Engineer: A binder for this site on the putative ribosomal protein YlxQ, from Lactobacillaceae, has to cover hydrophobic side chains while accommodating the charged and polar ones around them.

The target sequence is: MINKDNQILNLVGLAMRAGKLVLGTEPTLSAIRGQKVFLVFFPSDGGKSQAKKFADKSNFYNIKLVQDYTKKQLTDAIGVNRGVFAIADQGFSRKIKQLISEKERN

The starting minibinder is: SSAELRKRLRELEAIRAKLAKPLIRMPGRGEDSYDNPEWVSYWKQYFETQAQILAVKAALAAQ

The two are predicted to dock like this:
């Protein structure tokens, strides 16, 4: 059986190749405030201050935040050295959220 | 060697790019697109290719 984390990360990589990611700390925060993104990733090994900032903003704007993956896992998935990003496509976001939900039920 | 690993990486990245096109194009027709056997077949190949890319990258980092 394929690991759910690998499925999630590979779909994130596909979304990157489709041109559907907002990359970097400040562009991601701007996109959250503008409600132009549907799913946000922040690395599990990121700084506490920035993690709180993203958690507060994501919660305020009702956008799901995923913090399960290290910066290395995230950068390996998307092929660039950016551990903070969001998905600006509803289709990819919905499928990824579905996989996350399935992972959490097990 | 590093040169051989980098060549293999470029080859795998090209395969991944070819597989990505149908994967991106098919789901635009609805939720059932992700359950389509043809999509699932491309997805398995993409998934395997990505695993190989990561393995080659790990080998390069060890040098």

Analyst: The structures and binding effects we discuss are all computed, not measured. The binder's first helix meets target L14, R17 and A18, its loop reaches target K95, and its second helix lies across target N10 and L11.

Engineer: Take each binder mutation against the incumbent, the best design so far. I'm worried L23V might wreck binding. Should I be?

Analyst: Yes, binding is predicted to worsen sharply. L23 rests against target L14, and the valine candidate has no reliable pose. The shorter, branched side chain may not reach as well.

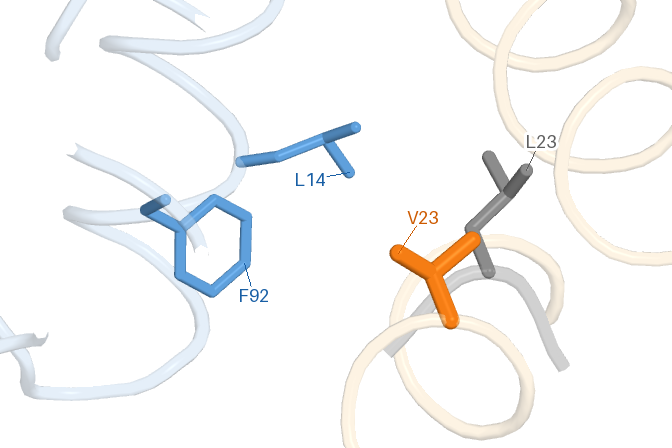
L23V beside target L14 and F92, with the old side chain gray, the new one orange and target residues blue. In every panel, a dashed line is a polar contact in that particular model; the text counts only contacts that most of the models share.

Engineer: True or false: R16W would cost some binding.

Analyst: True, much predicted binding is lost. R16 lies against target R17 despite their like charges. With tryptophan the binder cannot be placed confidently, so the cause is unclear.

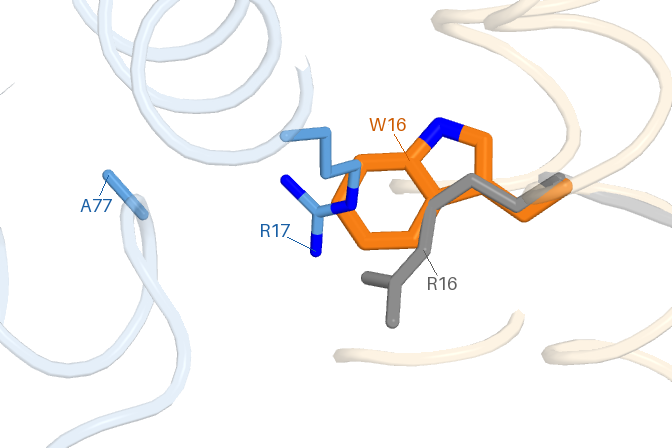
R16W laid onto the earlier pose, near target R17 and A77.

Engineer: Is W43F deleterious?

Analyst: No, it is predicted to be advantageous and becomes the incumbent. Phenylalanine keeps target N10 and L11 and adds Q7. The smaller ring may let its neighbours settle: binder W39 now meets target L11, Y46 meets target N10, and D35 pairs with target K95.

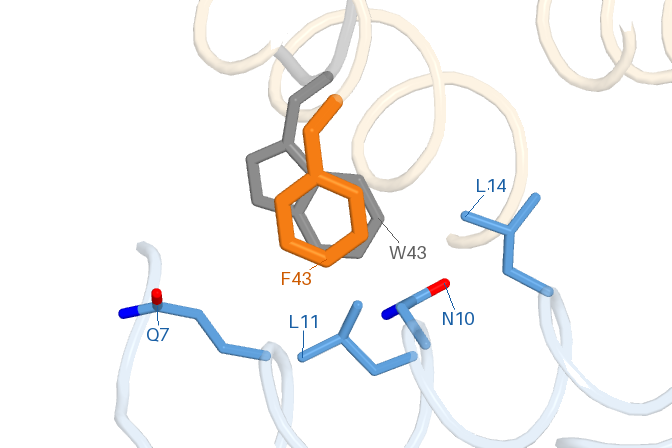
W43F among target Q7, N10, L11 and L14.

Engineer: Should I worry about R16Q?

Analyst: Yes, modelled binding is far worse. Glutamine removes the like-charge pairing with target R17 but holds no steady contact, and the pose changes. Arginine's packing may outweigh the repulsion.

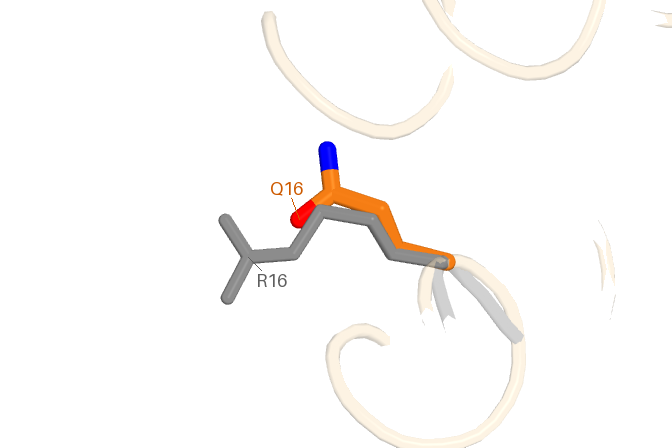
R16Q with the old binder laid onto the new pose and no target residue near enough to draw.

Engineer: True or false: P27I would sacrifice binding.

Analyst: False, the predicted gain is large, and it carries forward. Proline has no lasting contact, whereas isoleucine nestles against target G91, F92 and K95, with a backbone hydrogen bond to R94. Covering that patch probably helps, as may removing a helical proline. In the binder's loop, D32 engages target R94 and K95, while Y34 and D35 release K95.

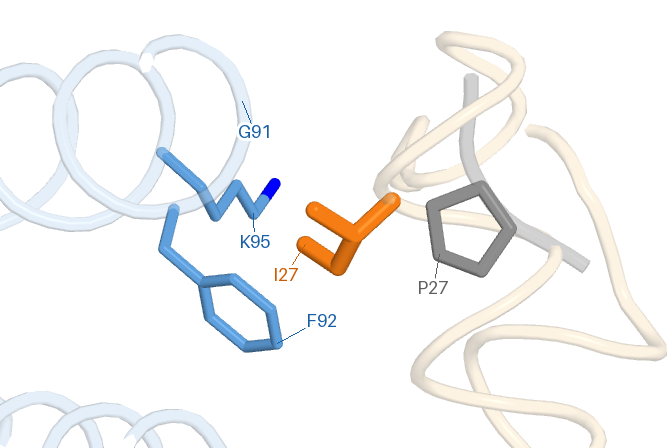
P27I beside target G91, F92 and K95.

Engineer: Is I27Y+Y34F deleterious?

Analyst: Yes, severely, in the prediction. Tyrosine 27 keeps target G91 and F92 but trades R94 and K95 for a hydrogen bond to D89. Position 34, lacking its hydroxyl, loses hydrogen bonds to target K4 and E102 and leans on K95. Neither mutation can be blamed alone.

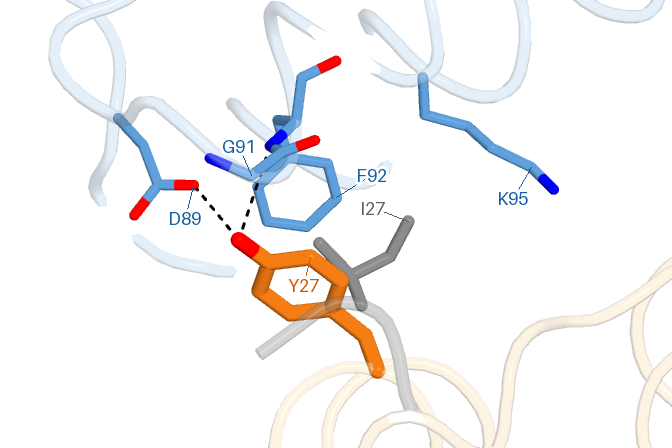
I27Y near target D89, G91, F92 and K95.

Engineer: Might I24L wreck binding?

Analyst: Yes, binding is expected to fall steeply. Leucine keeps target L14 and A18 and adds F92, but binder I27 loses its contacts with target G91, R94 and K95. Moving a branch point seems to dislodge a neighbour.

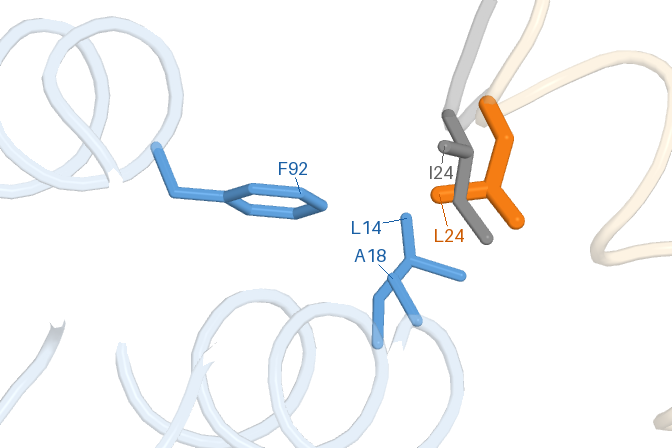
I24L beside target L14, A18 and F92.

Engineer: True or false: D32P would cost binding.

Analyst: True, predicted binding drops. Proline retains the backbone hydrogen bond to target K95 but loses packing there and the salt bridges to R94 and K95. Binder Y34 also changes partners, suggesting that proline's rigidity reshapes the loop.

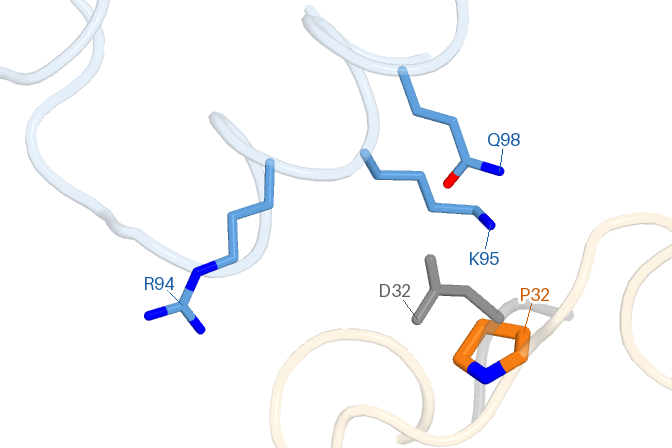
D32P near target R94, K95 and Q98.

Engineer: Is W39D harmful?

Analyst: Yes, the computed loss is large. Tryptophan spans target L11 and K95, while aspartate holds neither, and binder I27 and D32 lose contacts too. A small charged group probably cannot replace that broad ring.

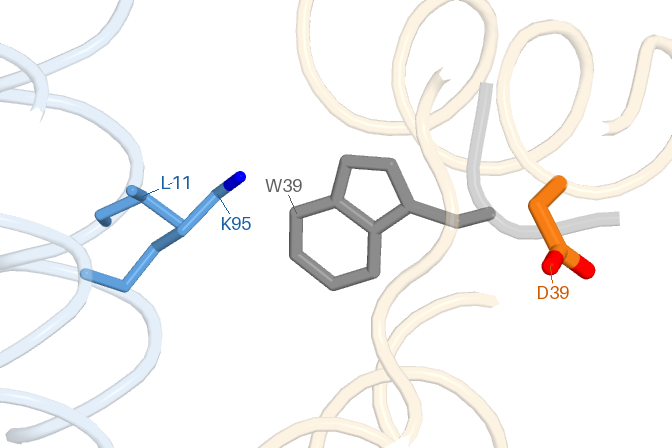
W39D beside target L11 and K95.

Engineer: I'm worried about Y34H. Should I be?

Analyst: No, predicted binding is about the same, and the incumbent stays. Histidine gives up the hydrogen bonds to target K4 and E102 without finding a steady partner, so those bonds appear dispensable.

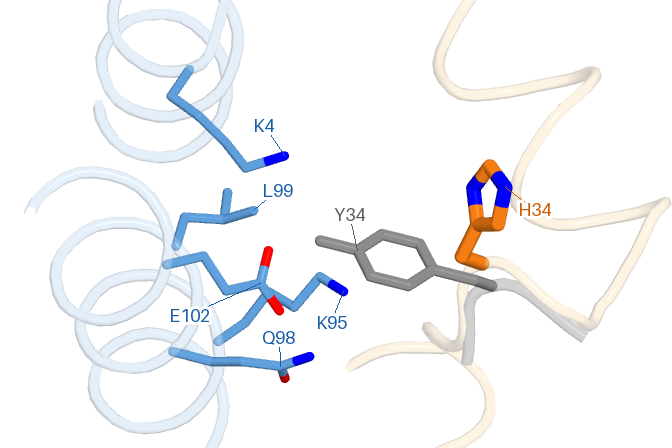
Y34H near target K4, K95 and E102.

Engineer: True or false: Y34K would weaken binding.

Analyst: False, modelled binding is retained, though the incumbent stands. Lysine likewise lets go of target K4 and E102, forming no lasting salt bridge with the glutamate. This position seems tolerant.

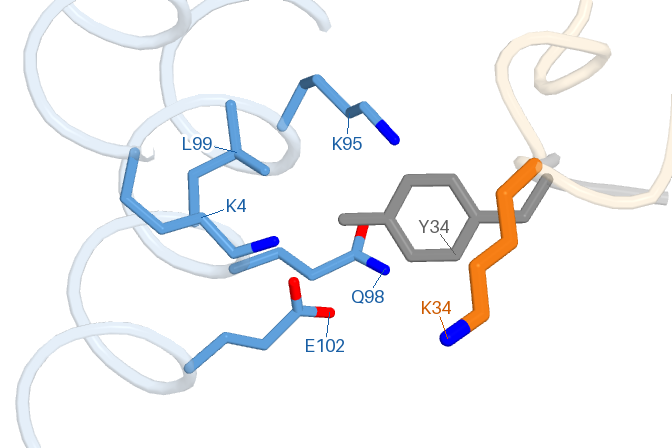
Y34K near target K4, K95 and E102.

Engineer: Is Y34D+F47Y deleterious?

Analyst: No, the pair is predicted to help and becomes the incumbent. D34 exchanges tyrosine's hydrogen bonds for a salt bridge to target K95, which binder D32 relinquishes, and sits near the like-charged target E102. Position 47 goes from touching target I2 and N6 to M1, I2 and N10, with a hydrogen bond to the I2 backbone. Either mutation or both could be responsible.

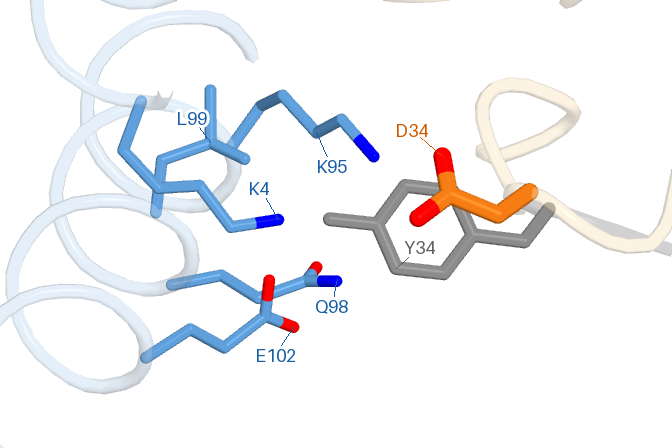
Y34D near target K4, K95 and E102.

Engineer: Should D32L worry me?

Analyst: Yes, binding is predicted to worsen greatly. Leucine stays on target K95 but cannot form the salt bridge to R94. Binder I24 also loses target L14, and I27 loses target R94 and K95, so the added bulk may disturb nearby packing.

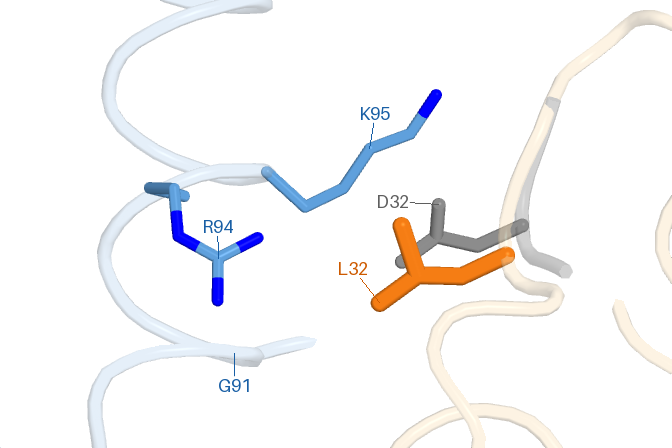
D32L beside target G91, R94 and K95.

Engineer: True or false: Y46L would cost binding.

Analyst: False, computed binding holds about level, and the incumbent keeps Y46. Leucine retains target N10 but loses L14 and the hydrogen bond to R17. New contacts from binder F43 and Y47 may offset the losses.

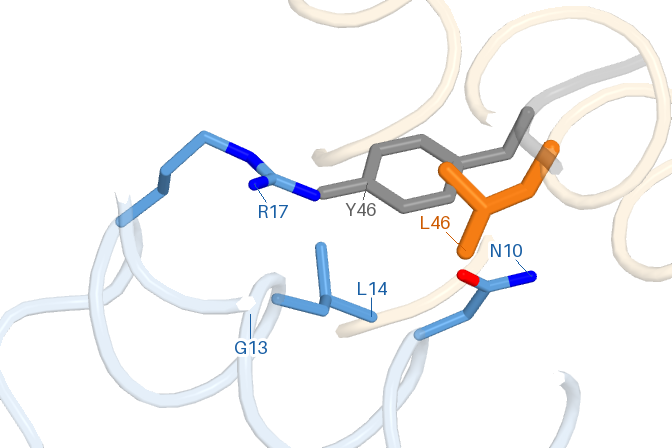
Y46L among target N10, G13, L14 and R17.

Engineer: Is F43N deleterious?

Analyst: Yes, it is predicted to be. The ring covers target Q7, N10 and L11, while asparagine makes no stable contact. It is probably too short and polar for that space.

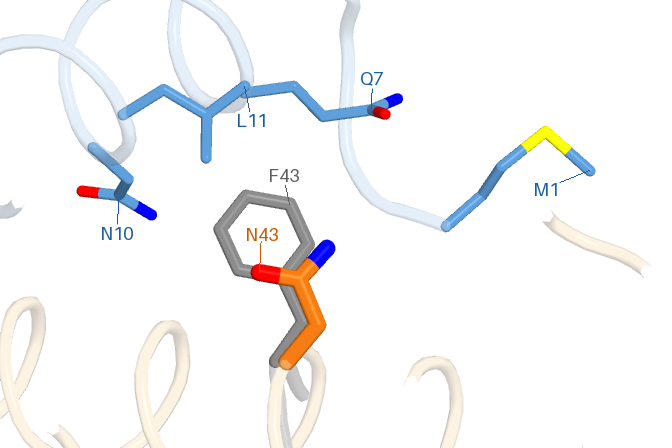
F43N near target M1, Q7, N10 and L11.

Engineer: Could R16D wreck binding?

Analyst: Yes, expected binding is far worse, even though aspartate forms a salt bridge with target R17. Arginine's packing disappears, and binder I27, W39 and F43 each lose a contact. Reach and shape may matter more here than charge.

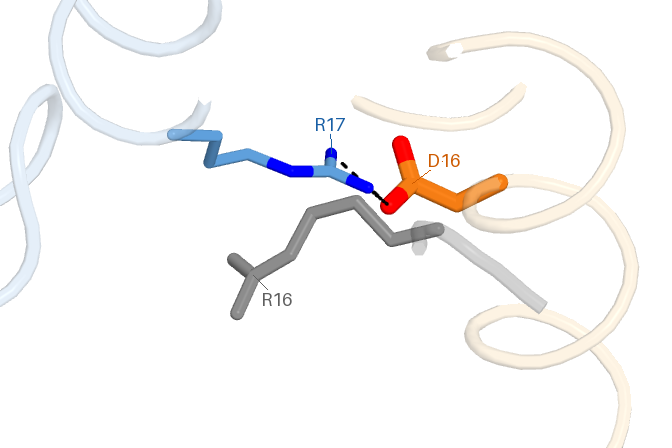
R16D beside target R17.

Engineer: True or false: D32A would give up some binding.

Analyst: False, predicted binding is essentially unchanged, and the incumbent remains. Alanine loses the salt bridge to target R94 but keeps the packing and backbone hydrogen bond with K95. That lost bridge alone therefore seems unable to explain the proline and leucine candidates.

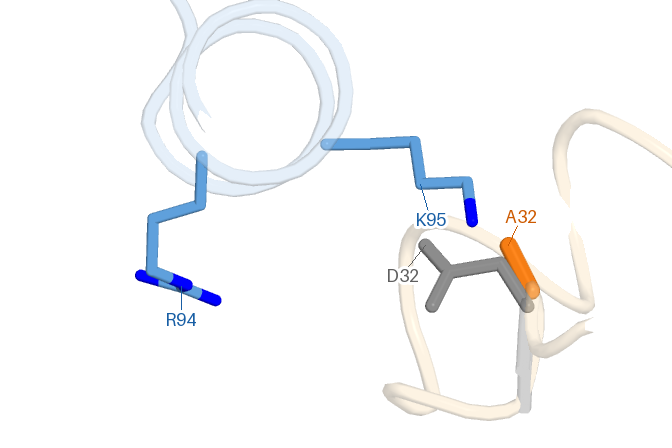
D32A beside target R94 and K95.

Engineer: Is I27F+F43Q harmful?

Analyst: Yes, the modelled loss is large. F27 still touches target G91, F92 and K95 but lacks the backbone hydrogen bond to R94. Q43 swaps packing against target Q7, N10 and L11 for a backbone hydrogen bond to N10. F43N suggests that losing this ring contributes, but the shares cannot be separated.

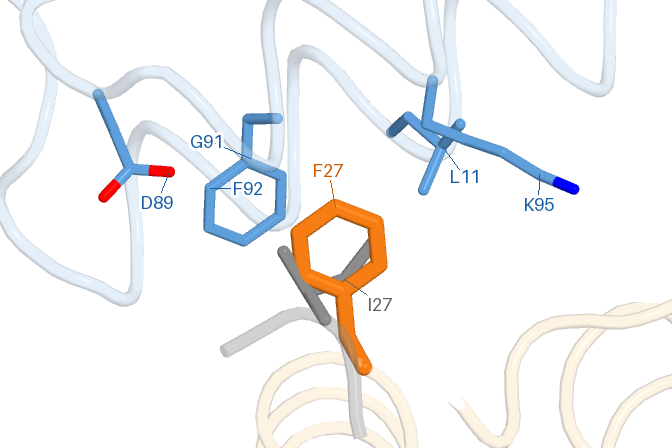
I27F near target L11, D89, G91, F92 and K95.

Engineer: Which candidate comes out best overall?

Analyst: The one carrying P27I+Y34D+W43F+F47Y. Its predicted binding is far better than the starting design's, and its interface is modelled with confidence.

Its sequence is: SSAELRKRLRELEAIRAKLAKPLIRMIGRGEDSDDNPEWVSYFKQYYETQAQILAVKAALAAQ

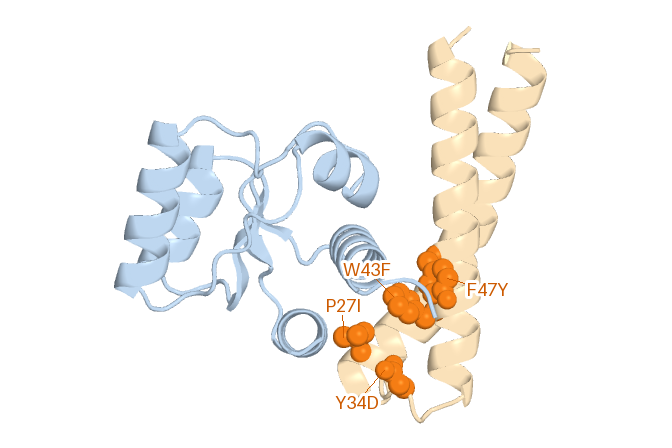
The whole final complex, with the target pale blue, the binder pale orange and side chains that differ from the start as orange spheres.

Engineer: What does this target want from a binder?

Analyst: The predictions favor closely fitted hydrophobic packing. On the binder's first helix, that means L23 and I24 against target L14, and I27 against target G91, F92 and K95. Even conservative swaps at 23 and 24 fare badly. Binder R16 is preferred beside target R17 over tryptophan, glutamine or aspartate.

On the second helix, they favor aromatic rings over target L11: tryptophan at 39 and phenylalanine at 43, avoiding small polar replacements. Binder Y47 and the loop's D34 are supported only as a pair. Position 46 accepts leucine, and 34 accepts histidine or lysine. Position 32 suits a small residue such as aspartate or alanine, rather than leucine or proline. Above all, the predictions argue against giving up fitted packing for an attractive charge pair.